A tryptophan on a loop is the landmark of this site on a type II toxin-antitoxin system RatA family toxin. The site also takes in phenylalanine-bearing strands and a helical stretch rich in leucine. The binder is a nanobody, and each step tries one or more mutations on the running best. All structures and outcomes are computed rather than measured, and reflect how a structure prediction model rates each variant's interface.

Target: MPRLSKQLVIEHRADEVFDLVADIKRYPEFIKWIRTMKVSGEREEDGVRKYRGEVDVGFKGFSERFATDIAADDENRTVEVSLARGPFKKLQNRWKMSPDGELGTVVDFFIDYEFRNPVLSLLAKANTTLAVNKIMKSFIDEADRRYGERRT

Starting nanobody: EVQLVESGGGVVQPGGSLRLSCAASGFTVSTSVLYWYRQAAGIERELIASILSSGELYYVKSVKGRFTISRDNSENTMYLQMNSLRAEDTGLYYCAKLELPDEPEAIFLGLRRDYWGQGTLVTVSS

Predicted starting complex, target first:
């Protein structure tokens, strides 16, 4: 059963990193395999923003569609992602952004997933750490582009 | 062109045995992820067994200990040996090939392609 917990430091403010992670409609701009993201059902409950992301992913003739439900808690700087529909039997993903001084963020990342096809889950398990690392690099690169590495 | 052709189905008594074959062309079985699925009338196809490119094997609980998946690289063929057959094993049996993209992020997002054979019928009846 693939699950991963990972902690990393991003050299951007916690509110900036939280905004980046919660802003799923822009994911196609910087996550290579996401072709489109449609956001719907936006509402706020007890200070938590909730919405659905319908995702079309694709690469070299391969494609998949799924939908996730997002809970973005501005006060606690958490983003929780759960399965609405798709190839997964289960999907739970959690991000927590905590300040690391004035200019940095400690990100606590968690994912726990299982595909409906158990062989696919087994094959994905071998790649989980590498996949998460590459996805995190995409977020770090985008944070640099949006918030601080632009000097010219 | 990727092709998969199943054979070896037939009618057998409960407790009997059959061996199914999946002849492959357009790819090499020894480096592929291959499946056996079955479909009973009115039911969705179910994965029953798999052999990974590493040689690692997977079986669902209902067939484990009774069915054996194998491959013969010189014949480019996958097999399913079915022993101790039961009436519930009756159905159309498909072999399939799983193609994954090379990139781990794409696998993680569930991107894949499946190739299917036409199926071979297994009937277990007294």
């Amino acid at each position: 059963m693939p699950r991963l917990s990972k902690q990393l430091v991003i050299e951007h403010r916690a509110d900036e990193v939280f905004d980046l992670v919660a802003d799923i409609k822009r994911y196609p701009e910087f996550i290579k395999w996401i072709r489109t993201m449609k956001v719907s059902g936006e509402r706020e409950e007890d200070g938590v923003r909730k919405y659905r992301g319908e995702v079309d992913v694709g690469f070299k003739g391969f494609s998949e569609r799924f939908a996730t439900d997002i809970a973005a808690d501005d006060e606690n700087r958490t983003v929780e992602v759960s399965l609405a529909r798709g190839p997964f039997k289960k999907l739970q993903n959690r991000w927590k952004m905590s300040p690391d001084g004035e200019l940095g963020t400690v990100v606590d990342f968690f994912i726990d997933y299982e595909f409906r096809n158990p062989v696919l889950s087994l094959l994905a398990k071998a790649n989980t750490t590498l996949a998460v690392n590459k996805i995190m690099k995409s977020f770090i690169d985008e944070a640099d582009r949006r918030y601080g590495e632009r000097r010219t | 062109e990727v092709q998969l052709v199943e054979s070896g189905g037939g009618v057998v008594q409960p407790g009997g045995s059959l061996r199914l074959s999946c002849a492959a062309s357009g790819f090499t079985v020894s480096t592929s992820v291959l499946y056996w699925y079955r479909q009973a009338a009115g039911i969705e196809r179910e994965l029953i067994a798999s052999i990974l490119s590493s040689g690692e094997l997977y079986y669902v609980k209902s067939v484990k200990g009774r069915f054996t998946i194998s491959r013969d690289n010189s014949e480019n063929t996958m097999y399913l040996q079915m022993n101790s057959l039961r009436a519930e094993d009756t159905g159309l049996y498909y072999c399939a090939k799983l193609e994954l993209p090379d990139e781990p992020e794409a696998i993680f997002l569930g991107l894949r392609r499946d190739y299917w054979g036409q199926g071979t019928l297994v009937t277990v009846s007294s």

Numbering is sequential along each chain, with no antibody scheme applied.

## Step 1: E103D

The nanobody's Glu103, in the long CDR3 loop, rests on target Phe59. What does shortening it with E103D do? The mutation is predicted to be harmless but no help, so the starting design stays. Aspartate keeps both the charge and the contact, which may be why little changes, although nanobody Leu52 slips off target Leu123.

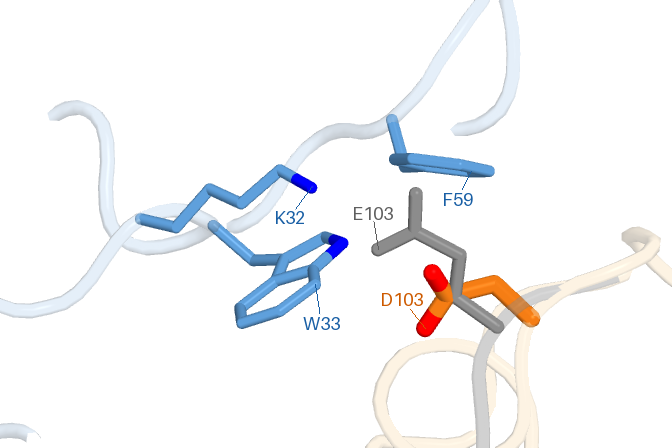
E103D, with the old side chain in gray, the new one in orange, and target Lys32, Trp33 and Phe59 in blue. Dashes in these pictures mark polar contacts in a single prediction; the text counts only contacts that most of the models share.

## Step 2: G110A+L111F

In CDR3, Gly110 only grazes the target, while Leu111 lies across its Val57, Gly58, Phe62, Ser63 and Glu64. Is there room for G110A+L111F? The pair is predicted to destabilize the complex and is dropped. Alanine reaches target Pro87 and Phe115, and phenylalanine adds Phe59. Crowding is plausible, but neither mutation can be singled out.

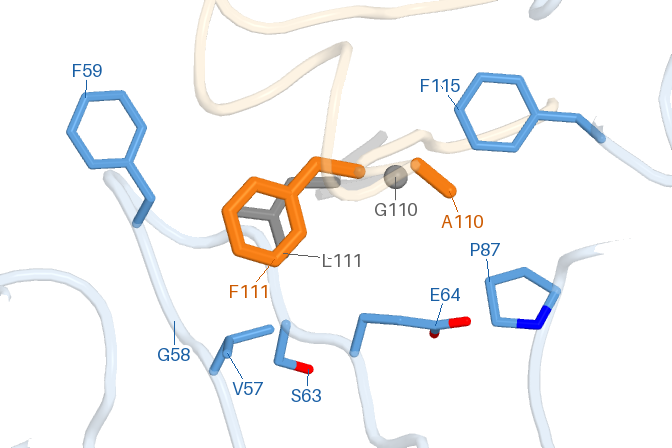
G110A+L111F with target Val57, Phe59, Glu64, Pro87 and Phe115.

## Step 3: L52Q

Leu52 of CDR2 touches target Leu123. Can a polar side chain take over, as in L52Q? The swap is computed to be unfavorable. Glutamine still meets Leu123, so the cost may come from holding an amide against a greasy surface.

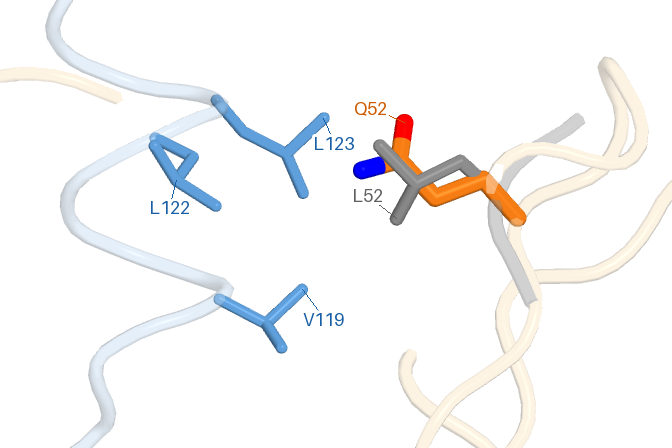
L52Q beside target Val119, Leu122 and Leu123.

## Step 4: E105R

What if E105R reverses the charge of CDR3's Glu105, which sits against target Trp33, Ala131 and Lys134? The predicted effect is neutral, and glutamate stays. Arginine keeps those contacts while bringing positive charge near target Lys32 and Lys134, which suggests that packing matters more here than charge.

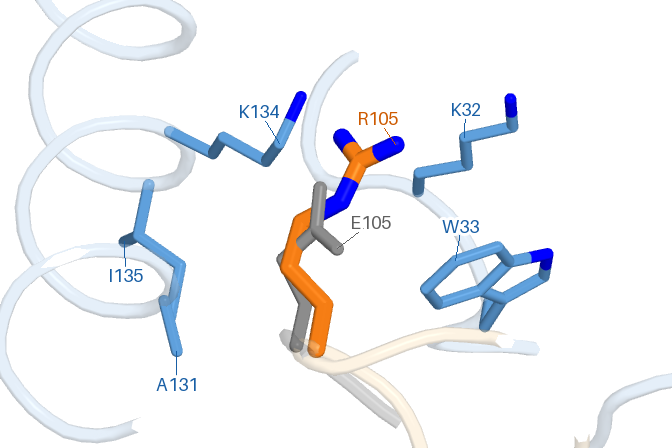
E105R near target Lys32, Trp33, Ala131 and Lys134.

## Step 5: F108L+R112N

CDR3's Phe108 contacts target Ile111, Tyr113, Ala131 and Ile135, while its Arg112 skims target Phe62, Glu64 and Leu120. How does F108L+R112N fare? It is predicted to stabilize the complex and becomes the running best.

Leucine retains only Tyr113 and Ala131, and asparagine settles on Leu120. Elsewhere in the loop, Glu103 gains a salt bridge to target Lys134, Glu105 meets target Ile135, and Ala106 meets target Trp33. Smaller side chains may let the loop seat better, though the credit belongs to the pair.

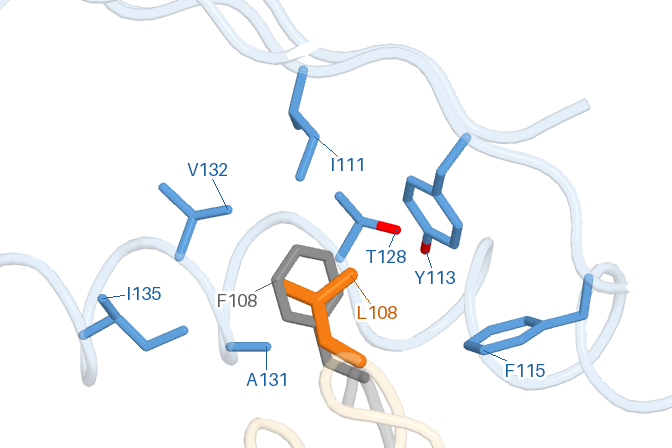
F108L among target Ile111, Tyr113, Ala131 and Ile135.

## Step 6: L100V

Leu100 in CDR3 leans on target Leu123. What comes of trimming it with L100V? This is computed to be favorable and is carried forward. Valine holds the same contact, and nanobody Leu47 and Leu98 now reach target Val119, while nanobody Tyr58 and Pro104 leave target Pro118 and Lys134, respectively. The shorter side chain may let the helix settle differently against the nanobody.

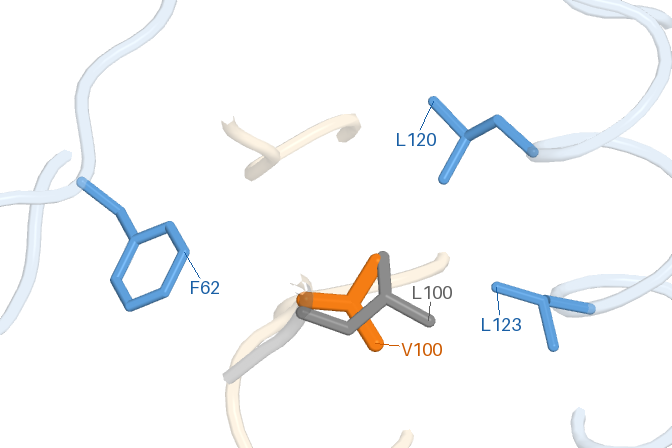
L100V with target Phe62, Leu120 and Leu123.

## Step 7: V33I

CDR1's Val33 also touches target Leu123. Does the extra carbon of V33I matter? It is predicted to be harmful, so valine remains. Isoleucine has the same partner, and the contacts do not explain the loss.

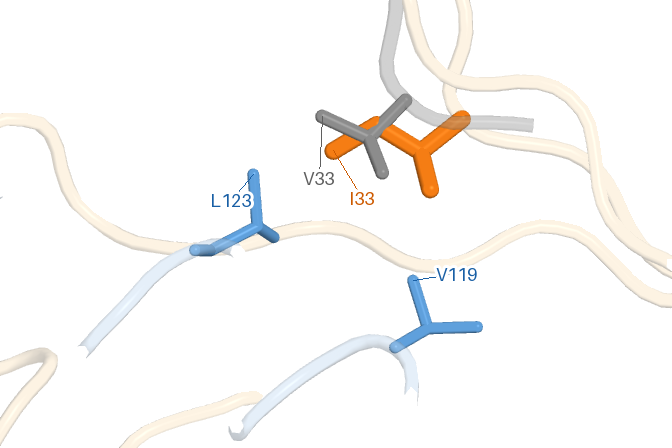
V33I next to target Val119 and Leu123.

## Step 8: L52N

How does L52N affect CDR2's Leu52, which lies on target Leu123? Predicted stability is about the same, and the mutation is not kept. Asparagine hardly reaches Leu123, so that contact seems dispensable. It may stay clear of the surface that glutamine pressed against, although the two were tried in different backgrounds.

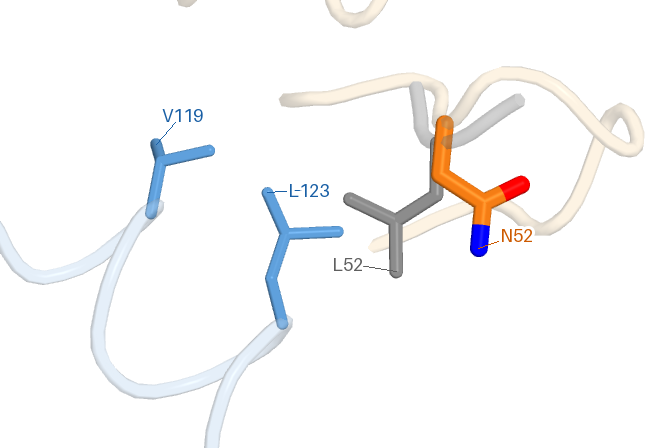
L52N with target Val119 and Leu123.

## Step 9: E103D in a new setting

Now that nanobody Glu103 forms a salt bridge with target Lys134, does E103D behave differently? Again it is computed to be neutral, and glutamate stays. The shorter aspartate loses the bridge and only brushes the target, suggesting that this charge pair contributes little.

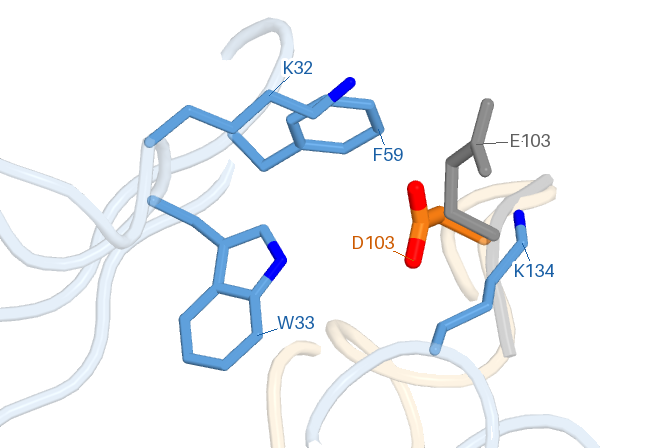
E103D near target Lys32, Trp33, Phe59 and Lys134.

## Step 10: N112L

Asn112 of CDR3 rests on target Leu120. What about giving that leucine a hydrophobic partner with N112L? The mutation is predicted to destabilize the complex. The new side chain keeps Leu120 and adds target Asn117, so perhaps this spot suits a compact polar residue better than a larger greasy one.

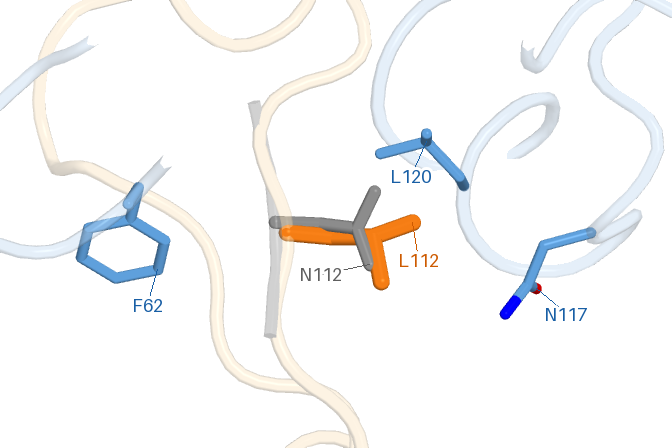
N112L beside target Phe62, Asn117 and Leu120.

## Step 11: R113L

CDR3's Arg113 lies on target Phe62 and hydrogen-bonds to the backbone of target Gly61. Can leucine stand in, through R113L? The exchange is computed to be unfavorable. Leucine touches target Phe59 and Phe62, and nanobody Leu111 gains target Trp33, but the hydrogen bond is gone. Either that loss or leucine's branched bulk could be responsible.

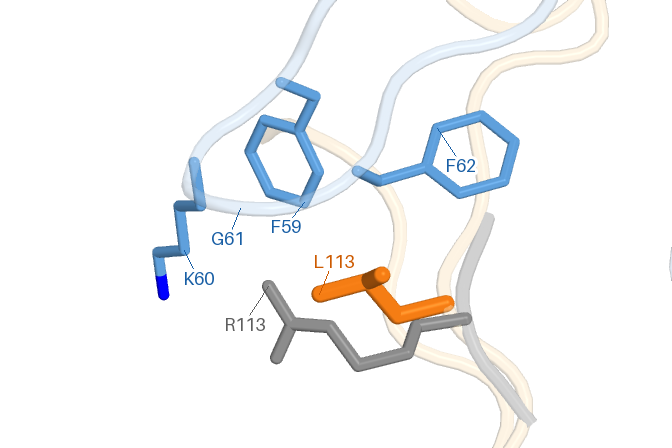
R113L with target Phe59, Gly61 and Phe62.

## Step 12: L98Q+V100N

In CDR3, Leu98 covers target Val119 and Leu120, and Val100 meets target Leu123. What happens when L98Q+V100N makes both polar? The pair is predicted to be very harmful. Both new side chains make only glancing contact, and nanobody Val33 loses Leu123, though nanobody Tyr58 regains target Pro118. Together, the amides probably break up a hydrophobic patch.

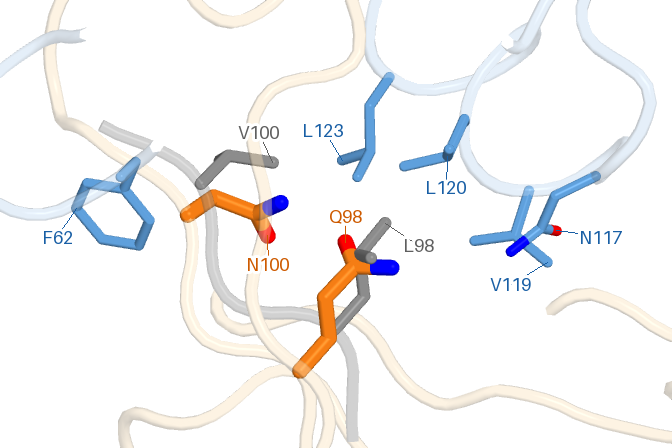
L98Q+V100N facing target Asn117, Val119, Leu120 and Leu123.

## Step 13: Y58T+G110F

Tyr58 in CDR2 touches target Leu122, and Gly110 in CDR3 sits just shy of target Glu64, Phe115 and Leu120. Where does Y58T+G110F lead? It is predicted to destabilize the complex severely.

Threonine keeps Leu122, while phenylalanine contacts target Glu64, Phe66, Pro87, Phe88 and Phe115. Nanobody Glu103 gains a salt bridge to target Lys32, and nanobody Leu52 leaves target Leu123. The ring may wedge the loop out of place, but its effect cannot be separated from that of Y58T.

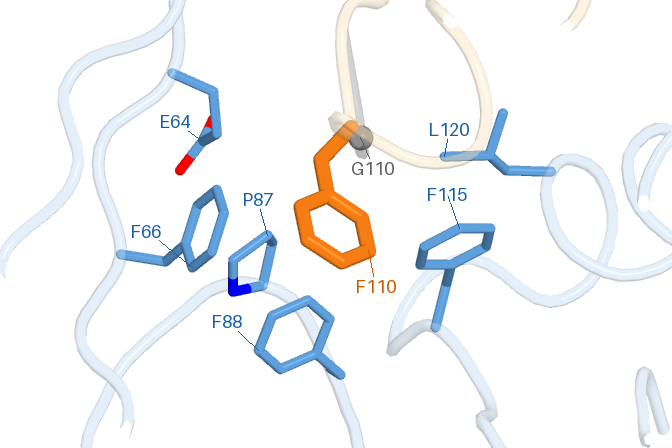
G110F among target Glu64, Phe66, Pro87, Phe88 and Phe115.

## Step 14: S50I

Ser50 of CDR2 scarcely reaches target Val119 and Leu122. What does enlarging it with S50I bring? The mutation is predicted to be helpful and joins the running best. Isoleucine sits against Val119, probably burying nonpolar surface that serine could not cover. Nanobody Leu52 meanwhile loses target Leu123.

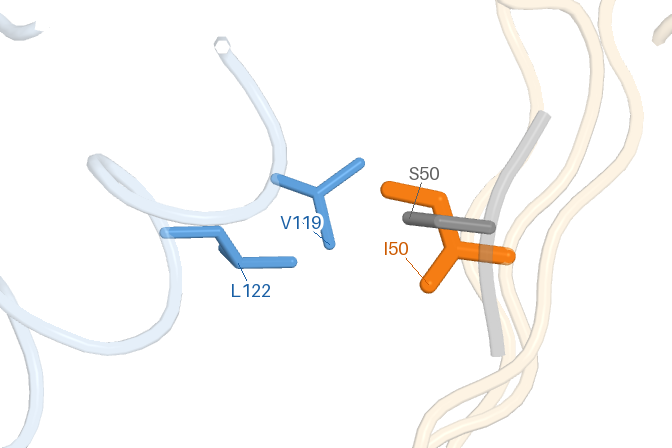
S50I beside target Val119 and Leu122.

## Step 15: E99M+I107M

CDR3's Glu99 touches target Phe62, and its Ile107 touches target Ala124. Do the flexible methionines of E99M+I107M suit these spots? The combination is computed to be unfavorable. Met99 keeps Phe62, and Met107 spreads over target Leu120, Leu123 and Ala124, so the contacts offer no clear explanation.

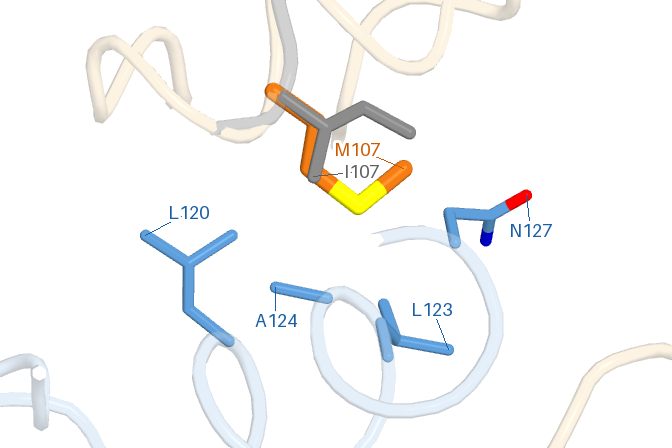
I107M with target Leu120, Leu123, Ala124 and Asn127.

## Step 16: P101L

Pro101 in CDR3 nestles against target Phe59 and Phe62. What changes when P101L removes its ring? Predicted stability hardly moves, and proline stays. Leucine covers both phenylalanines, suggesting that either nonpolar residue will do. Nanobody Ile107 also gains target Leu123, while nanobody Glu103 loses Phe59.

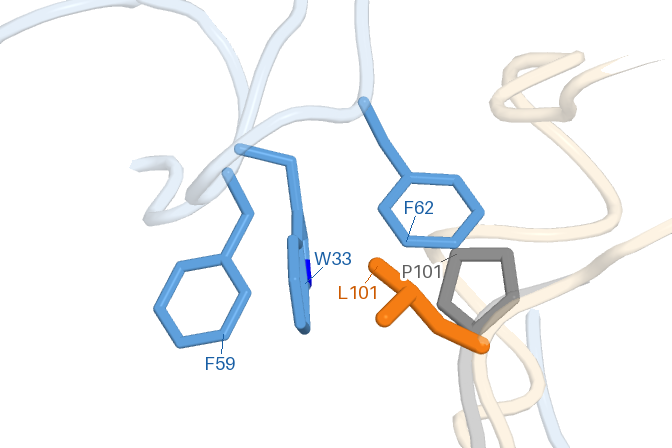
P101L near target Trp33, Phe59 and Phe62.

## Step 17: L98V

How does L98V affect CDR3's Leu98, which spans target Val119 and Leu120? It is predicted to be harmful. Valine all but loses both contacts, and a new hydrogen bond from nanobody Tyr35 to target Asn117 does not make up the difference. This position seems to need reach as well as hydrophobicity.

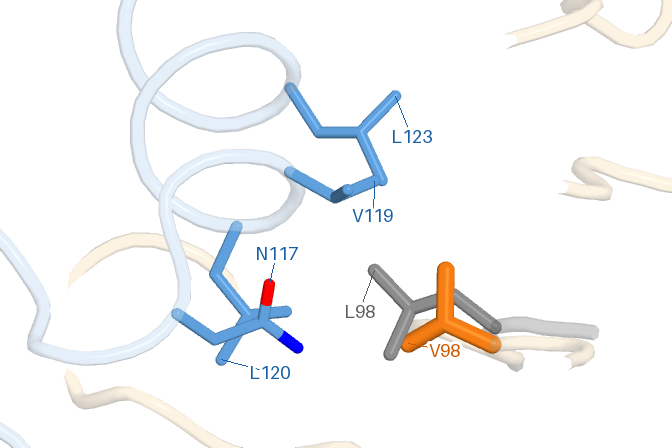
L98V with target Asn117, Val119, Leu120 and Leu123.

## Step 18: L108I+R113A

CDR3's Leu108 touches target Tyr113 and Ala131, and its Arg113 engages target Gly61 and Phe62. What does L108I+R113A do? The pair is computed to be neutral and is not adopted.

Isoleucine adds target Ala124, and alanine keeps Phe62 without the hydrogen bond. Nanobody Ile107, Leu109 and Leu111 gain target Leu123, Phe66 and Phe59, respectively. The bond may be dispensable, which would point to shape as the trouble with R113L, or the added packing may offset its loss.

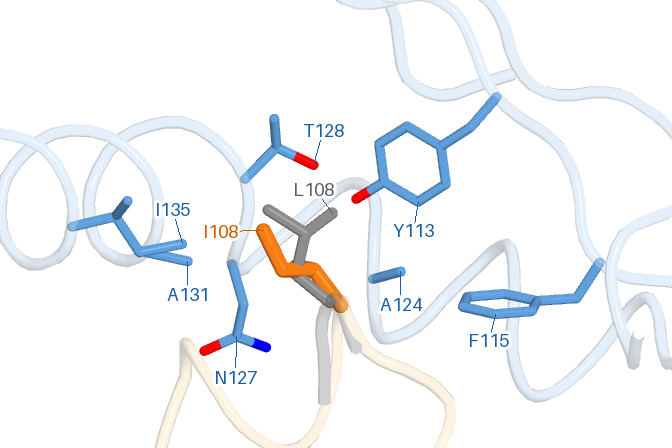
L108I among target Tyr113, Ala124 and Ala131.

## What this target wants

The overall best design carries S50I+L100V+F108L+R112N. It is predicted to form a far more stable complex than the start, and its interface is modelled with confidence.

Final nanobody: EVQLVESGGGVVQPGGSLRLSCAASGFTVSTSVLYWYRQAAGIERELIAIILSSGELYYVKSVKGRFTISRDNSENTMYLQMNSLRAEDTGLYYCAKLEVPDEPEAILLGLNRDYWGQGTLVTVSS

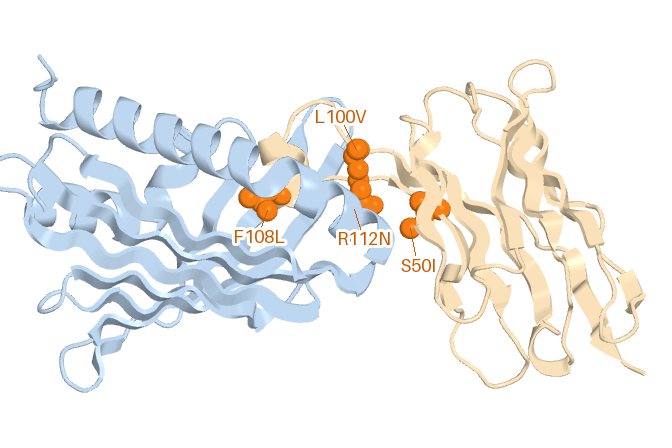
The whole final complex, with the target in pale blue, the nanobody in pale orange and the mutated side chains as orange spheres.

The predictions favor well-fitted hydrophobic cover for the target's helical Val119, Leu120 and Leu123. On the nanobody, that means isoleucine at 50, leucine at 98, and compact valines at 33 and 100.

Further along CDR3, Pro101 and Leu111 lie on the strands around target Phe62, while Glu103, Glu105, Ala106 and Leu109 gather around target Trp33. The favored loop pairs Leu108 with Asn112 and keeps Gly110, since both larger replacements, each tried alongside another mutation, fare worse. Nanobody positions 101, 103 and 105 tolerate the substitutions tried.

The predictions argue against making nanobody positions 98 and 100 polar together, shortening 98, enlarging 33, pairing methionines at 99 and 107, or placing glutamine at 52 or leucine at 112 or 113. Several unfavorable variants add contacts, so the size and shape of each side chain appear to matter more than how much of the target it touches.